The binder, a nanobody, covered a largely helical surface of a ParB/Sulfiredoxin domain-containing protein from Chryseobacterium, where tyrosines, leucines and a histidine lay among charged side chains. Nothing reported here was measured; all structures and outcomes were computed.

Target sequence: MKKTSSIFKKNPEKHDYPAAKDYLELIYDEQKTAGIIKKLTEATTIYKKCKDVFRASELPLLPRENKYVQEDLQKIKKEIKISPILLVRGNNKLIIADGYHRMCASYHLNEDLELPCRLV

Starting nanobody: QVQLVESGGGLVQAGGSLRLSCAASGANSNLEIMTWFRQAPGKEREFVAAVARNPSRKTYLPSVKGRFTISRDNAKNTVYLQMSSLKPEDTAVYYCGGALRLIGLYEDHFDYWGQGTQVTVSS

Modelled complex:
Amino acid sequence: MKKTSSIFKKNPEKHDYPAAKDYLELIYDEQKTAGIIKKLTEATTIYKKCKDVFRASELPLLPRENKYVQEDLQKIKKEIKISPILLVRGNNKLIIADGYHRMCASYHLNEDLELPCRLV
Amino acid sequence: QVQLVESGGGLVQAGGSLRLSCAASGANSNLEIMTWFRQAPGKEREFVAAVARNPSRKTYLPSVKGRFTISRDNAKNTVYLQMSSLKPEDTAVYYCGGALRLIGLYEDHFDYWGQGTQVTVSS
């Protein structure tokens, strides 16, 4: 069974933040989105179980056969590390600002896998 | 079921403008997010822009930001893409998409798709 440190990078990459910004702009105005991104870059990495993040976000689990889930599973199989998950506290649920397909891939490996996350 | 119908495509010279429209109809046509993707020959569909149910919530592909404007008229269940300063690399079939939940900006996050409208930008 693969461990978190063999699957994930310790820190997000710089390009993960523009992707998160694009998604968050559909939820928040530009000023609030910029503040959230700044806080995510400054946050420490914490660890959360896959199943707990899915429950808190209320997002569906995409099947293994999903094109993007497969791409992440292939990276993991090839020992290409993937980025941590970027999380934002919403009003009533957790928002996955970046990393939804990576969460799905991780869940298919082990629902109790500890995901490295930044949560603000 | 929601049906999406695009219109407004055509042939235009580089530097020109076009306005695309996409009308949503049917049950549950009050979609949380509407989007434009595009697909050039031999390429995968590419995200272009999206707008939430709140029309002031918009996001764009970086290469079109400043040139394209997405807008949404909820009373008409219609989304628009105003394209200006068009370049040959904007040539593609433009697809309107929509989703009941805002999950993300990948093509697999959208529940409904139109048939597409061709945009051709000549040199």
């Amino acid at each position: 069974m693969k461990k978190t440190s063999s699957i994930f990078k310790k820190n997000p990459e710089k390009h993960d933040y523009p992707a998160a910004k694009d998604y968050l702009e559909l939820i928040y105005d530009e000023q609030k989105t910029a503040g959230i991104i700044k806080k995510l870059t400054e946050a420490t990495t914490i660890y959360k179980k896959c199943k707990d993040v899915f429950r808190a976000s209320e997002l569906p689990l995409l099947p293994r056969e999903n094109k993007y889930v497969q791409e992440d599973l292939q990276k993991i199989k090839k020992e290409i590390k993937i980025s941590p998950i970027l999380l934002v506290r919403g009003n009533n649920k957790l928002i996955i600002a970046d990393g939804y397909h990576r969460m799905c891939a991780s869940y298919h490996l082990n629902e109790d896998l500890e995901l490295p996350c930044r949560l603000v | 079921q929601v049906q999406l119908v695009e219109s407004g495509g055509g042939l235009v010279q580089a530097g020109g403008s076009l306005r695309l429209s996409c009308a949503a109809s049917g049950a549950n046509s009050n979609l949380e997010i509407m989007t434009w993707f595009r697909q050039a020959p031999g390429k995968e569909r590419e995200f272009v822009a999206a707008v939430a149910r709140n029309p002031s919530r918009k996001t764009y592909l970086p290469s079109v930001k400043g040139r394209f404007t997405i807008s949404r008229d909820n009373a008409k269940n219609t989304v628009y893409l105003q394209m200006s300063s068009l370049k040959p690399e904007d040539t593609a079939v433009y697809y309107c998409g929509g989703a009941l939940r805002l999950i993300g900006l990948y093509e697999d996050h959208f529940d409904y798709w139109g048939q597409g409208t061709q945009v051709t930008v000549s040199s």

Residues were numbered sequentially along each chain, without an antibody numbering scheme. Initially, the binder's CDR2 loop lay along target residues Asp22 to Asp29, while CDR3 reached from target Tyr23 and Leu26 to Leu59, Tyr68, Tyr100 and His101. Replacements were made only in the binder, each time in the best design so far.

## Variant 1

Predicted affinity for the variant carrying p.Ile33Asn, p.Leu102Phe and p.Leu105Glu fell steeply. No reliable binding mode emerged. In CDR3, Leu102 had rested against target Tyr23, Leu26 and Ile27, and Leu105 against target Asp22 and Leu26. Phenylalanine may have crowded this patch, or glutamate repelled Asp22, but neither effect could be separated from the polar replacement in CDR1. The starting design was retained.

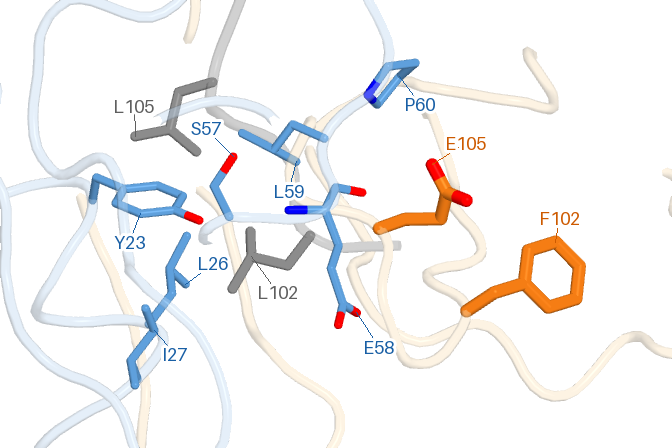
Replacements p.Leu102Phe and p.Leu105Glu are overlaid on the earlier pose near target Tyr23, Leu26 and Ile27, with old side chains gray, new ones orange and target residues blue. In every panel, a dashed line is a polar contact in that particular model; the description keeps to bonds found in a majority of the models.

## Variant 2

Relative to the starting design, the CDR3 combination p.Arg101Val, p.Tyr106His and p.Asp108Glu was predicted to bind far worse. Binder Val101 lacked arginine's hydrogen bond to the target Glu58 backbone, while His106 still lay against target Tyr68 and His101. The longer Glu108 kept a hydrogen bond to target His101 but lost that to Asn66. The missing bonds may have contributed, although no replacement was isolated. None was kept.

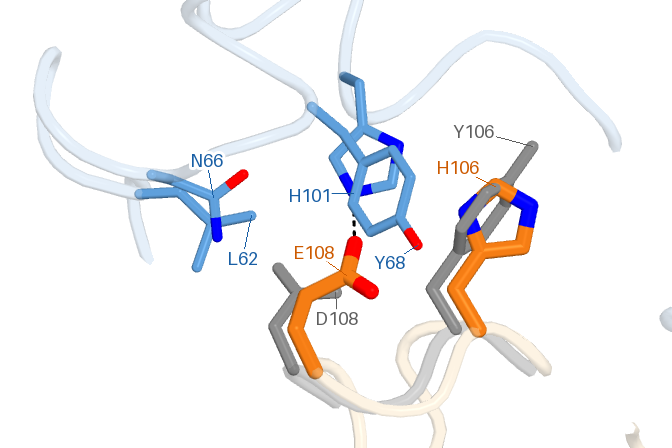
Replacements p.Asp108Glu and p.Tyr106His are shown with target Asn66, Tyr68 and His101.

## Variant 3

According to the prediction, the p.Ile33Val variant bound better than the starting design, and it was carried forward. This CDR1 position only grazed target Leu26 with either side chain. Elsewhere, binder Leu105 gained packing against target Tyr23, and binder Asp108 against target His101, suggesting that the smaller residue let CDR3 settle more closely.

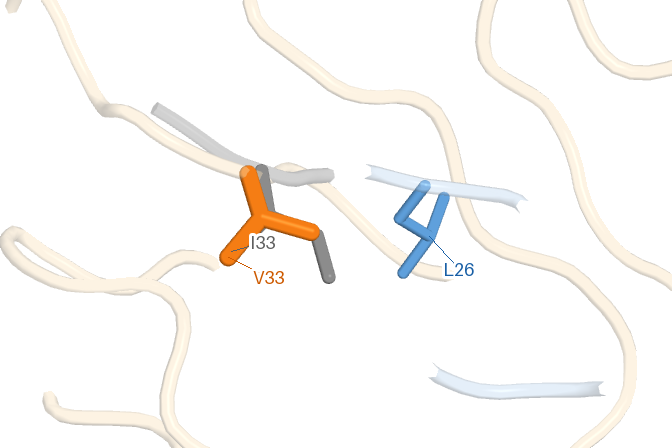
Replacement p.Ile33Val is shown beside target Leu26.

## Variant 4

Predicted affinity for the p.Leu105Lys variant dropped sharply, and leucine was retained. The new CDR3 lysine formed a salt bridge with target Asp22 but gave up leucine's packing against target Tyr23 and Leu26. Nonpolar contact here was apparently worth more than a charge pair.

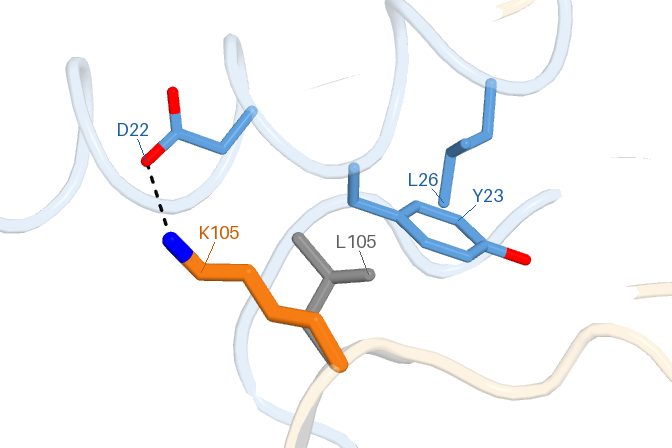
Replacement p.Leu105Lys is shown with target Asp22, Tyr23 and Leu26.

## Variant 5

Compared with the best design so far, the combination p.Thr59Asn, p.Arg101Trp and p.Ile103Val was expected to bind much more weakly, and it was discarded. In CDR2, Asn59 preserved threonine's hydrogen bonds to target Glu25 and the Asp22 backbone, but not its packing against Asp22 and Leu26. Binder Trp101 traded a hydrogen bond to the target Glu58 backbone for contact with Leu59 and Pro60, while binder Val103 kept isoleucine's partners. Binder Leu105 also lost its contact with target Tyr23, so looser packing along that helix was one plausible cause.

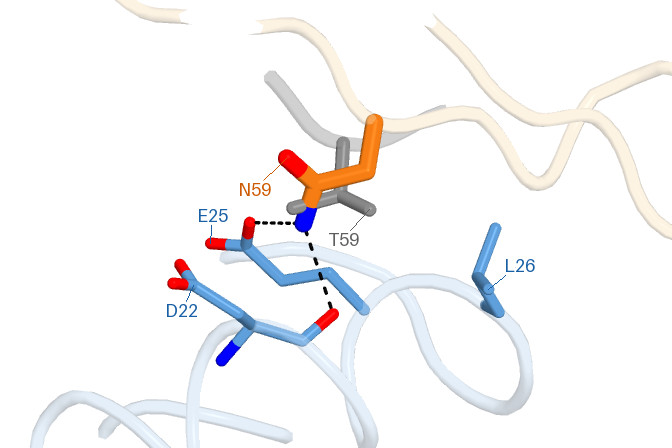
Replacement p.Thr59Asn is shown with target Asp22, Glu25 and Leu26.

## Variant 6

The p.Ala52Gly variant was computed to bind worse than the best design so far, and alanine was kept. Both residues made only marginal contact with target Leu26, but binder Leu105 no longer packed against target Tyr23. Glycine may have made CDR2 more flexible, with indirect effects on CDR3.

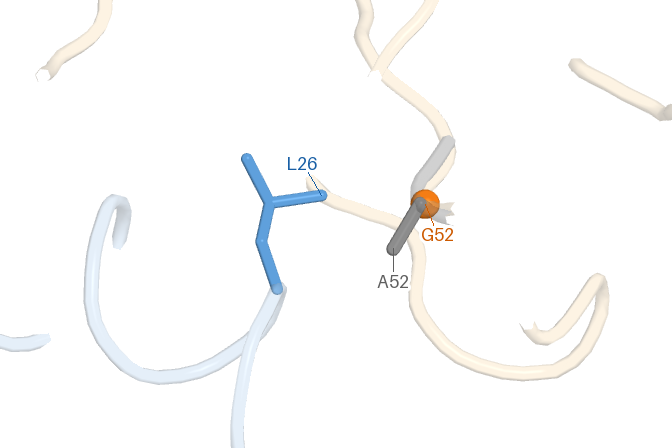
Replacement p.Ala52Gly is shown beside target Leu26.

## Variant 7

With p.Arg57Ile, p.Leu102Tyr and p.Asp108Ser, predicted affinity declined greatly. The complex could not be modelled with confidence, and the variant was dropped. Binder Arg57 had lain along target Leu26, Tyr28 and Asp29, making a hydrogen bond to the Tyr28 backbone that an isoleucine side chain could not supply. Serine may have been too short to bridge target Asn66 and His101, and tyrosine too bulky beside target Tyr23.

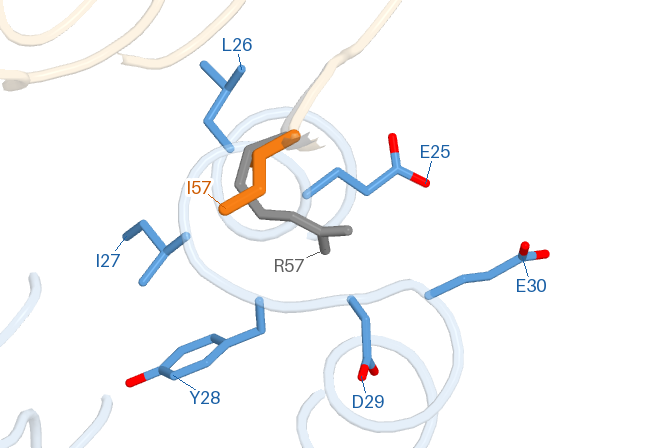
Replacement p.Arg57Ile is overlaid on the earlier pose near target Leu26, Tyr28 and Asp29.

## Variant 8

Relative to the best design so far, the combination p.Arg53Lys, p.Leu102Val and p.Glu107Asp was predicted to bind better, and all three were carried forward. Binder Asp107 packed against and hydrogen-bonded to target Tyr68, which glutamate had scarcely touched. Binder Val102 preserved the backbone hydrogen bond to target Tyr23 and the packing against Tyr23 and Leu26. Nearby, the binder's Ile103 backbone gained a hydrogen bond to Tyr23, and binder Arg101 met target Leu59. Position 53 in CDR2 had no persistent target contact before or after, so the CDR3 changes were the likelier source, though neither was tested alone.

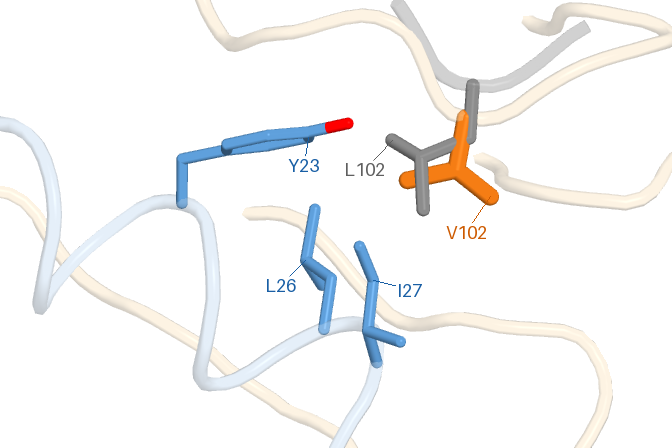
Replacement p.Leu102Val is shown with target Tyr23, Leu26 and Ile27.

## Variant 9

According to the prediction, the variant with p.Val51Ile, p.Gly104Tyr and p.Tyr106Asn bound far worse than the best design so far, which was retained. Binder Tyr104 gained packing against target Asp98, Tyr100 and His101, binder Asn106 still met target Tyr68 and His101, and Ile51 in CDR2 remained peripheral. However, framework Glu44 lost its salt bridge to target Lys67, and binder Arg101 lost contacts with target Ser57 and Leu59. Bulk replacing glycine may have shifted the binder.

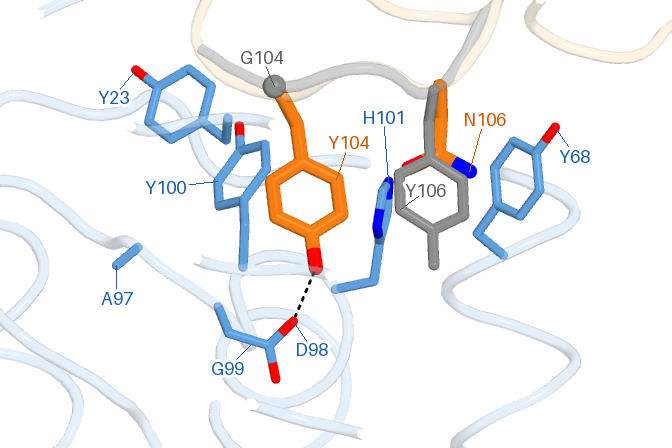
Replacements p.Gly104Tyr and p.Tyr106Asn are shown with target Tyr68, Asp98, Tyr100 and His101.

## Variant 10

Predicted affinity for the p.Arg101Glu variant stayed about the same, and it was not adopted. The CDR3 arginine had hydrogen-bonded to the target backbone at Ser57 and Glu58 and packed against Leu59, but lay near the similarly charged target Lys93. Glutamate merely brushed Lys93. Relief of repulsion may have balanced the lost contacts.

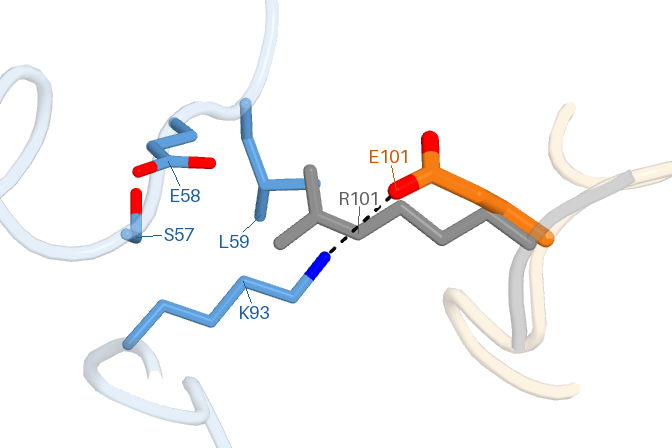
Replacement p.Arg101Glu is shown with target Ser57, Glu58, Leu59 and Lys93.

## Variant 11

Against the best design so far, the combination p.Ala50Gly, p.Val51His and p.Gly104Leu was expected to bind far worse. It yielded no dependable pose and was set aside. Glycine removed the methyl group of binder Ala50, which had rested on target Leu26. Binder Val51 and Gly104 had only skimmed target Leu26 and Tyr23, respectively, so larger residues there may have disturbed loop shape.

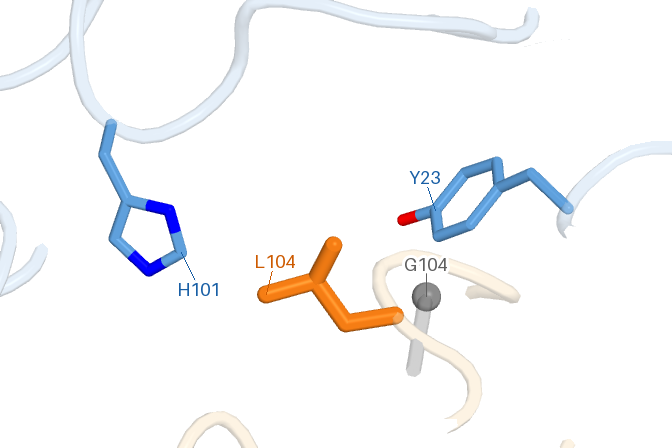
Replacement p.Gly104Leu is shown with target Tyr23 and His101.

## Variant 12

The variant with p.Lys58His, p.Ile103Glu and p.Leu105Trp was computed to bind much worse than the best design so far. Its placement was uncertain, and it was not kept. Binder Lys58 had hardly engaged the target, whereas Ile103 had packed against target Leu59 and Tyr100, where burying a carboxylate would probably be costly. Tryptophan may also have overfilled leucine's place beside target Asp22 and Tyr23.

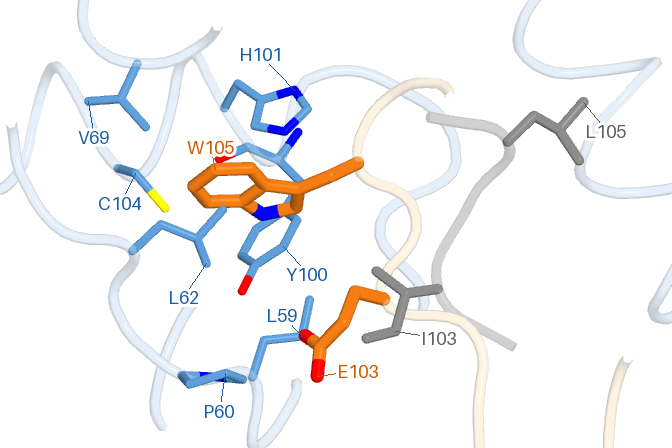
Replacements p.Ile103Glu and p.Leu105Trp are overlaid on the earlier pose near target Leu59, Tyr100 and His101.

## Variant 13

Predicted affinity for the variant carrying p.Val51Met, p.Thr59Trp and p.Val102Ile fell substantially. No convincing complex was obtained, and the variant was discarded. All three side chains grew near target Leu26. Tryptophan in place of the compact binder Thr59, which had fitted against target Asp22 and Leu26, was a plausible but unproven source of crowding.

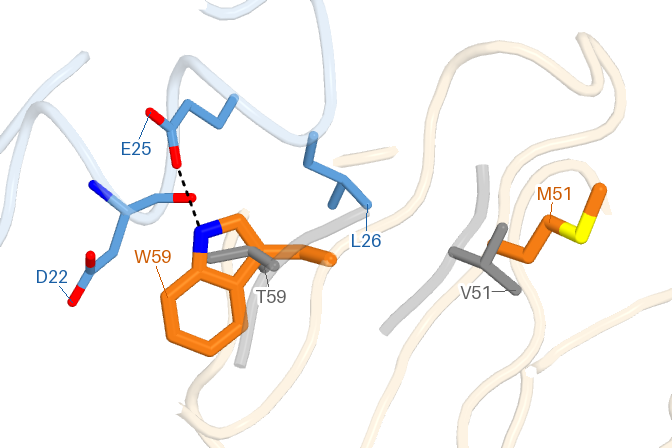
Replacements p.Thr59Trp and p.Val51Met are shown with target Asp22, Glu25 and Leu26.

## Variant 14

Relative to the best design so far, the p.Asp108Phe variant was predicted to bind far worse, and aspartate was retained. This single CDR3 replacement left the binding mode unresolved. Aspartate had hydrogen-bonded to target Asn66 and His101 while packing against Tyr68 and His101. A phenyl ring could not make those bonds and was probably too large for the site.

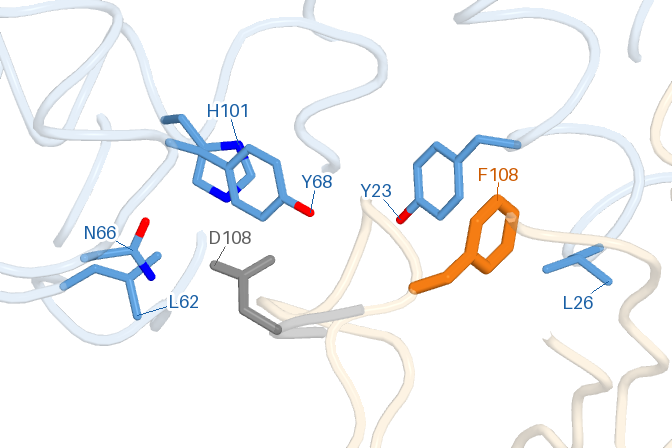
Replacement p.Asp108Phe is overlaid on the earlier pose near target Asn66, Tyr68 and His101.

## Variant 15

According to the prediction, the variant with p.Val33Leu, p.Ala50Leu and p.Val102Thr bound far worse than the best design so far, and it was dropped. The replaced positions kept their contacts around target Tyr23 and Leu26. However, binder Thr59 lost its packing against Leu26, and the binder's Ile103 backbone lost its hydrogen bond to Tyr23. The larger leucines may have displaced their neighbours, or threonine may have been too polar for this patch.

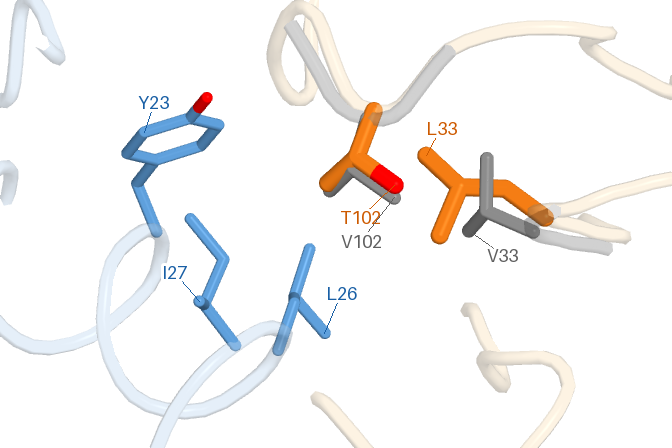
Replacements p.Val102Thr and p.Val33Leu are shown with target Tyr23, Leu26 and Ile27.

## Variant 16

Predicted affinity for the p.His109Asn variant rose, and the replacement was kept. The CDR3 histidine had packed against target Tyr100 and His101, whereas asparagine hardly reached either. The contacts did not explain the gain.

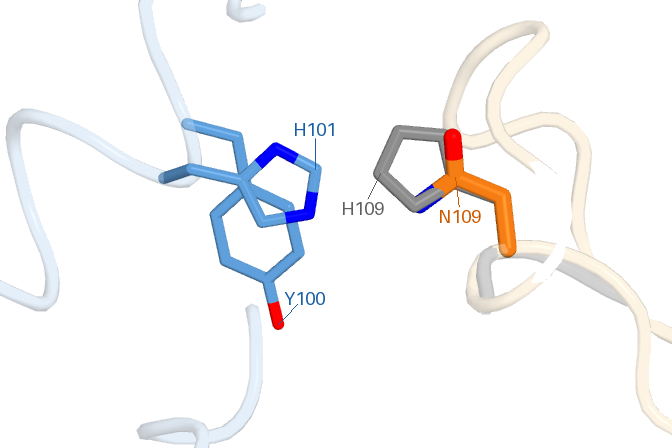
Replacement p.His109Asn is shown with target Tyr100 and His101.

## Resulting design and target preferences

Variant 16 was the best design overall. It carried p.Ile33Val, p.Arg53Lys, p.Leu102Val, p.Glu107Asp and p.His109Asn, and was predicted to bind far better than the starting nanobody, with a confidently modelled interface.

Final sequence: QVQLVESGGGLVQAGGSLRLSCAASGANSNLEVMTWFRQAPGKEREFVAAVAKNPSRKTYLPSVKGRFTISRDNAKNTVYLQMSSLKPEDTAVYYCGGALRVIGLYDDNFDYWGQGTQVTVSS

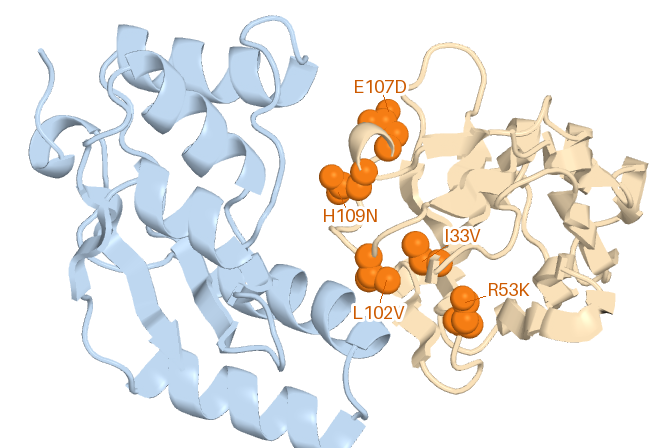
The whole final complex is shown with the target pale blue, the binder pale orange and side chains differing from the start as orange spheres.

Around target Tyr23 and Leu26, the predictions favored compact, mostly nonpolar binder side chains: Val33, Ala50, Ala52, Thr59, Val102 and Leu105, with Arg57 alongside. The binder backbone at positions 102 and 103 hydrogen-bonded to Tyr23, and aliphatic Ile103 covered target Leu59 and Tyr100. Around target Asn66, Tyr68 and His101, the favored design combined aromatic Tyr106 with short hydrogen-bonding carboxylates, Asp107 and Asp108. Binder position 101 tolerated either charge, and asparagine was preferred to histidine at 109.

The clearest predicted changes to avoid in the binder were lysine at 105, phenylalanine at 108 and, less severely, glycine at 52. On the weaker evidence of combined replacements, the predictions also disfavored added bulk at 50, 51, 59 or 104, aromatic rings at 102, and negative charge at 103 or 105.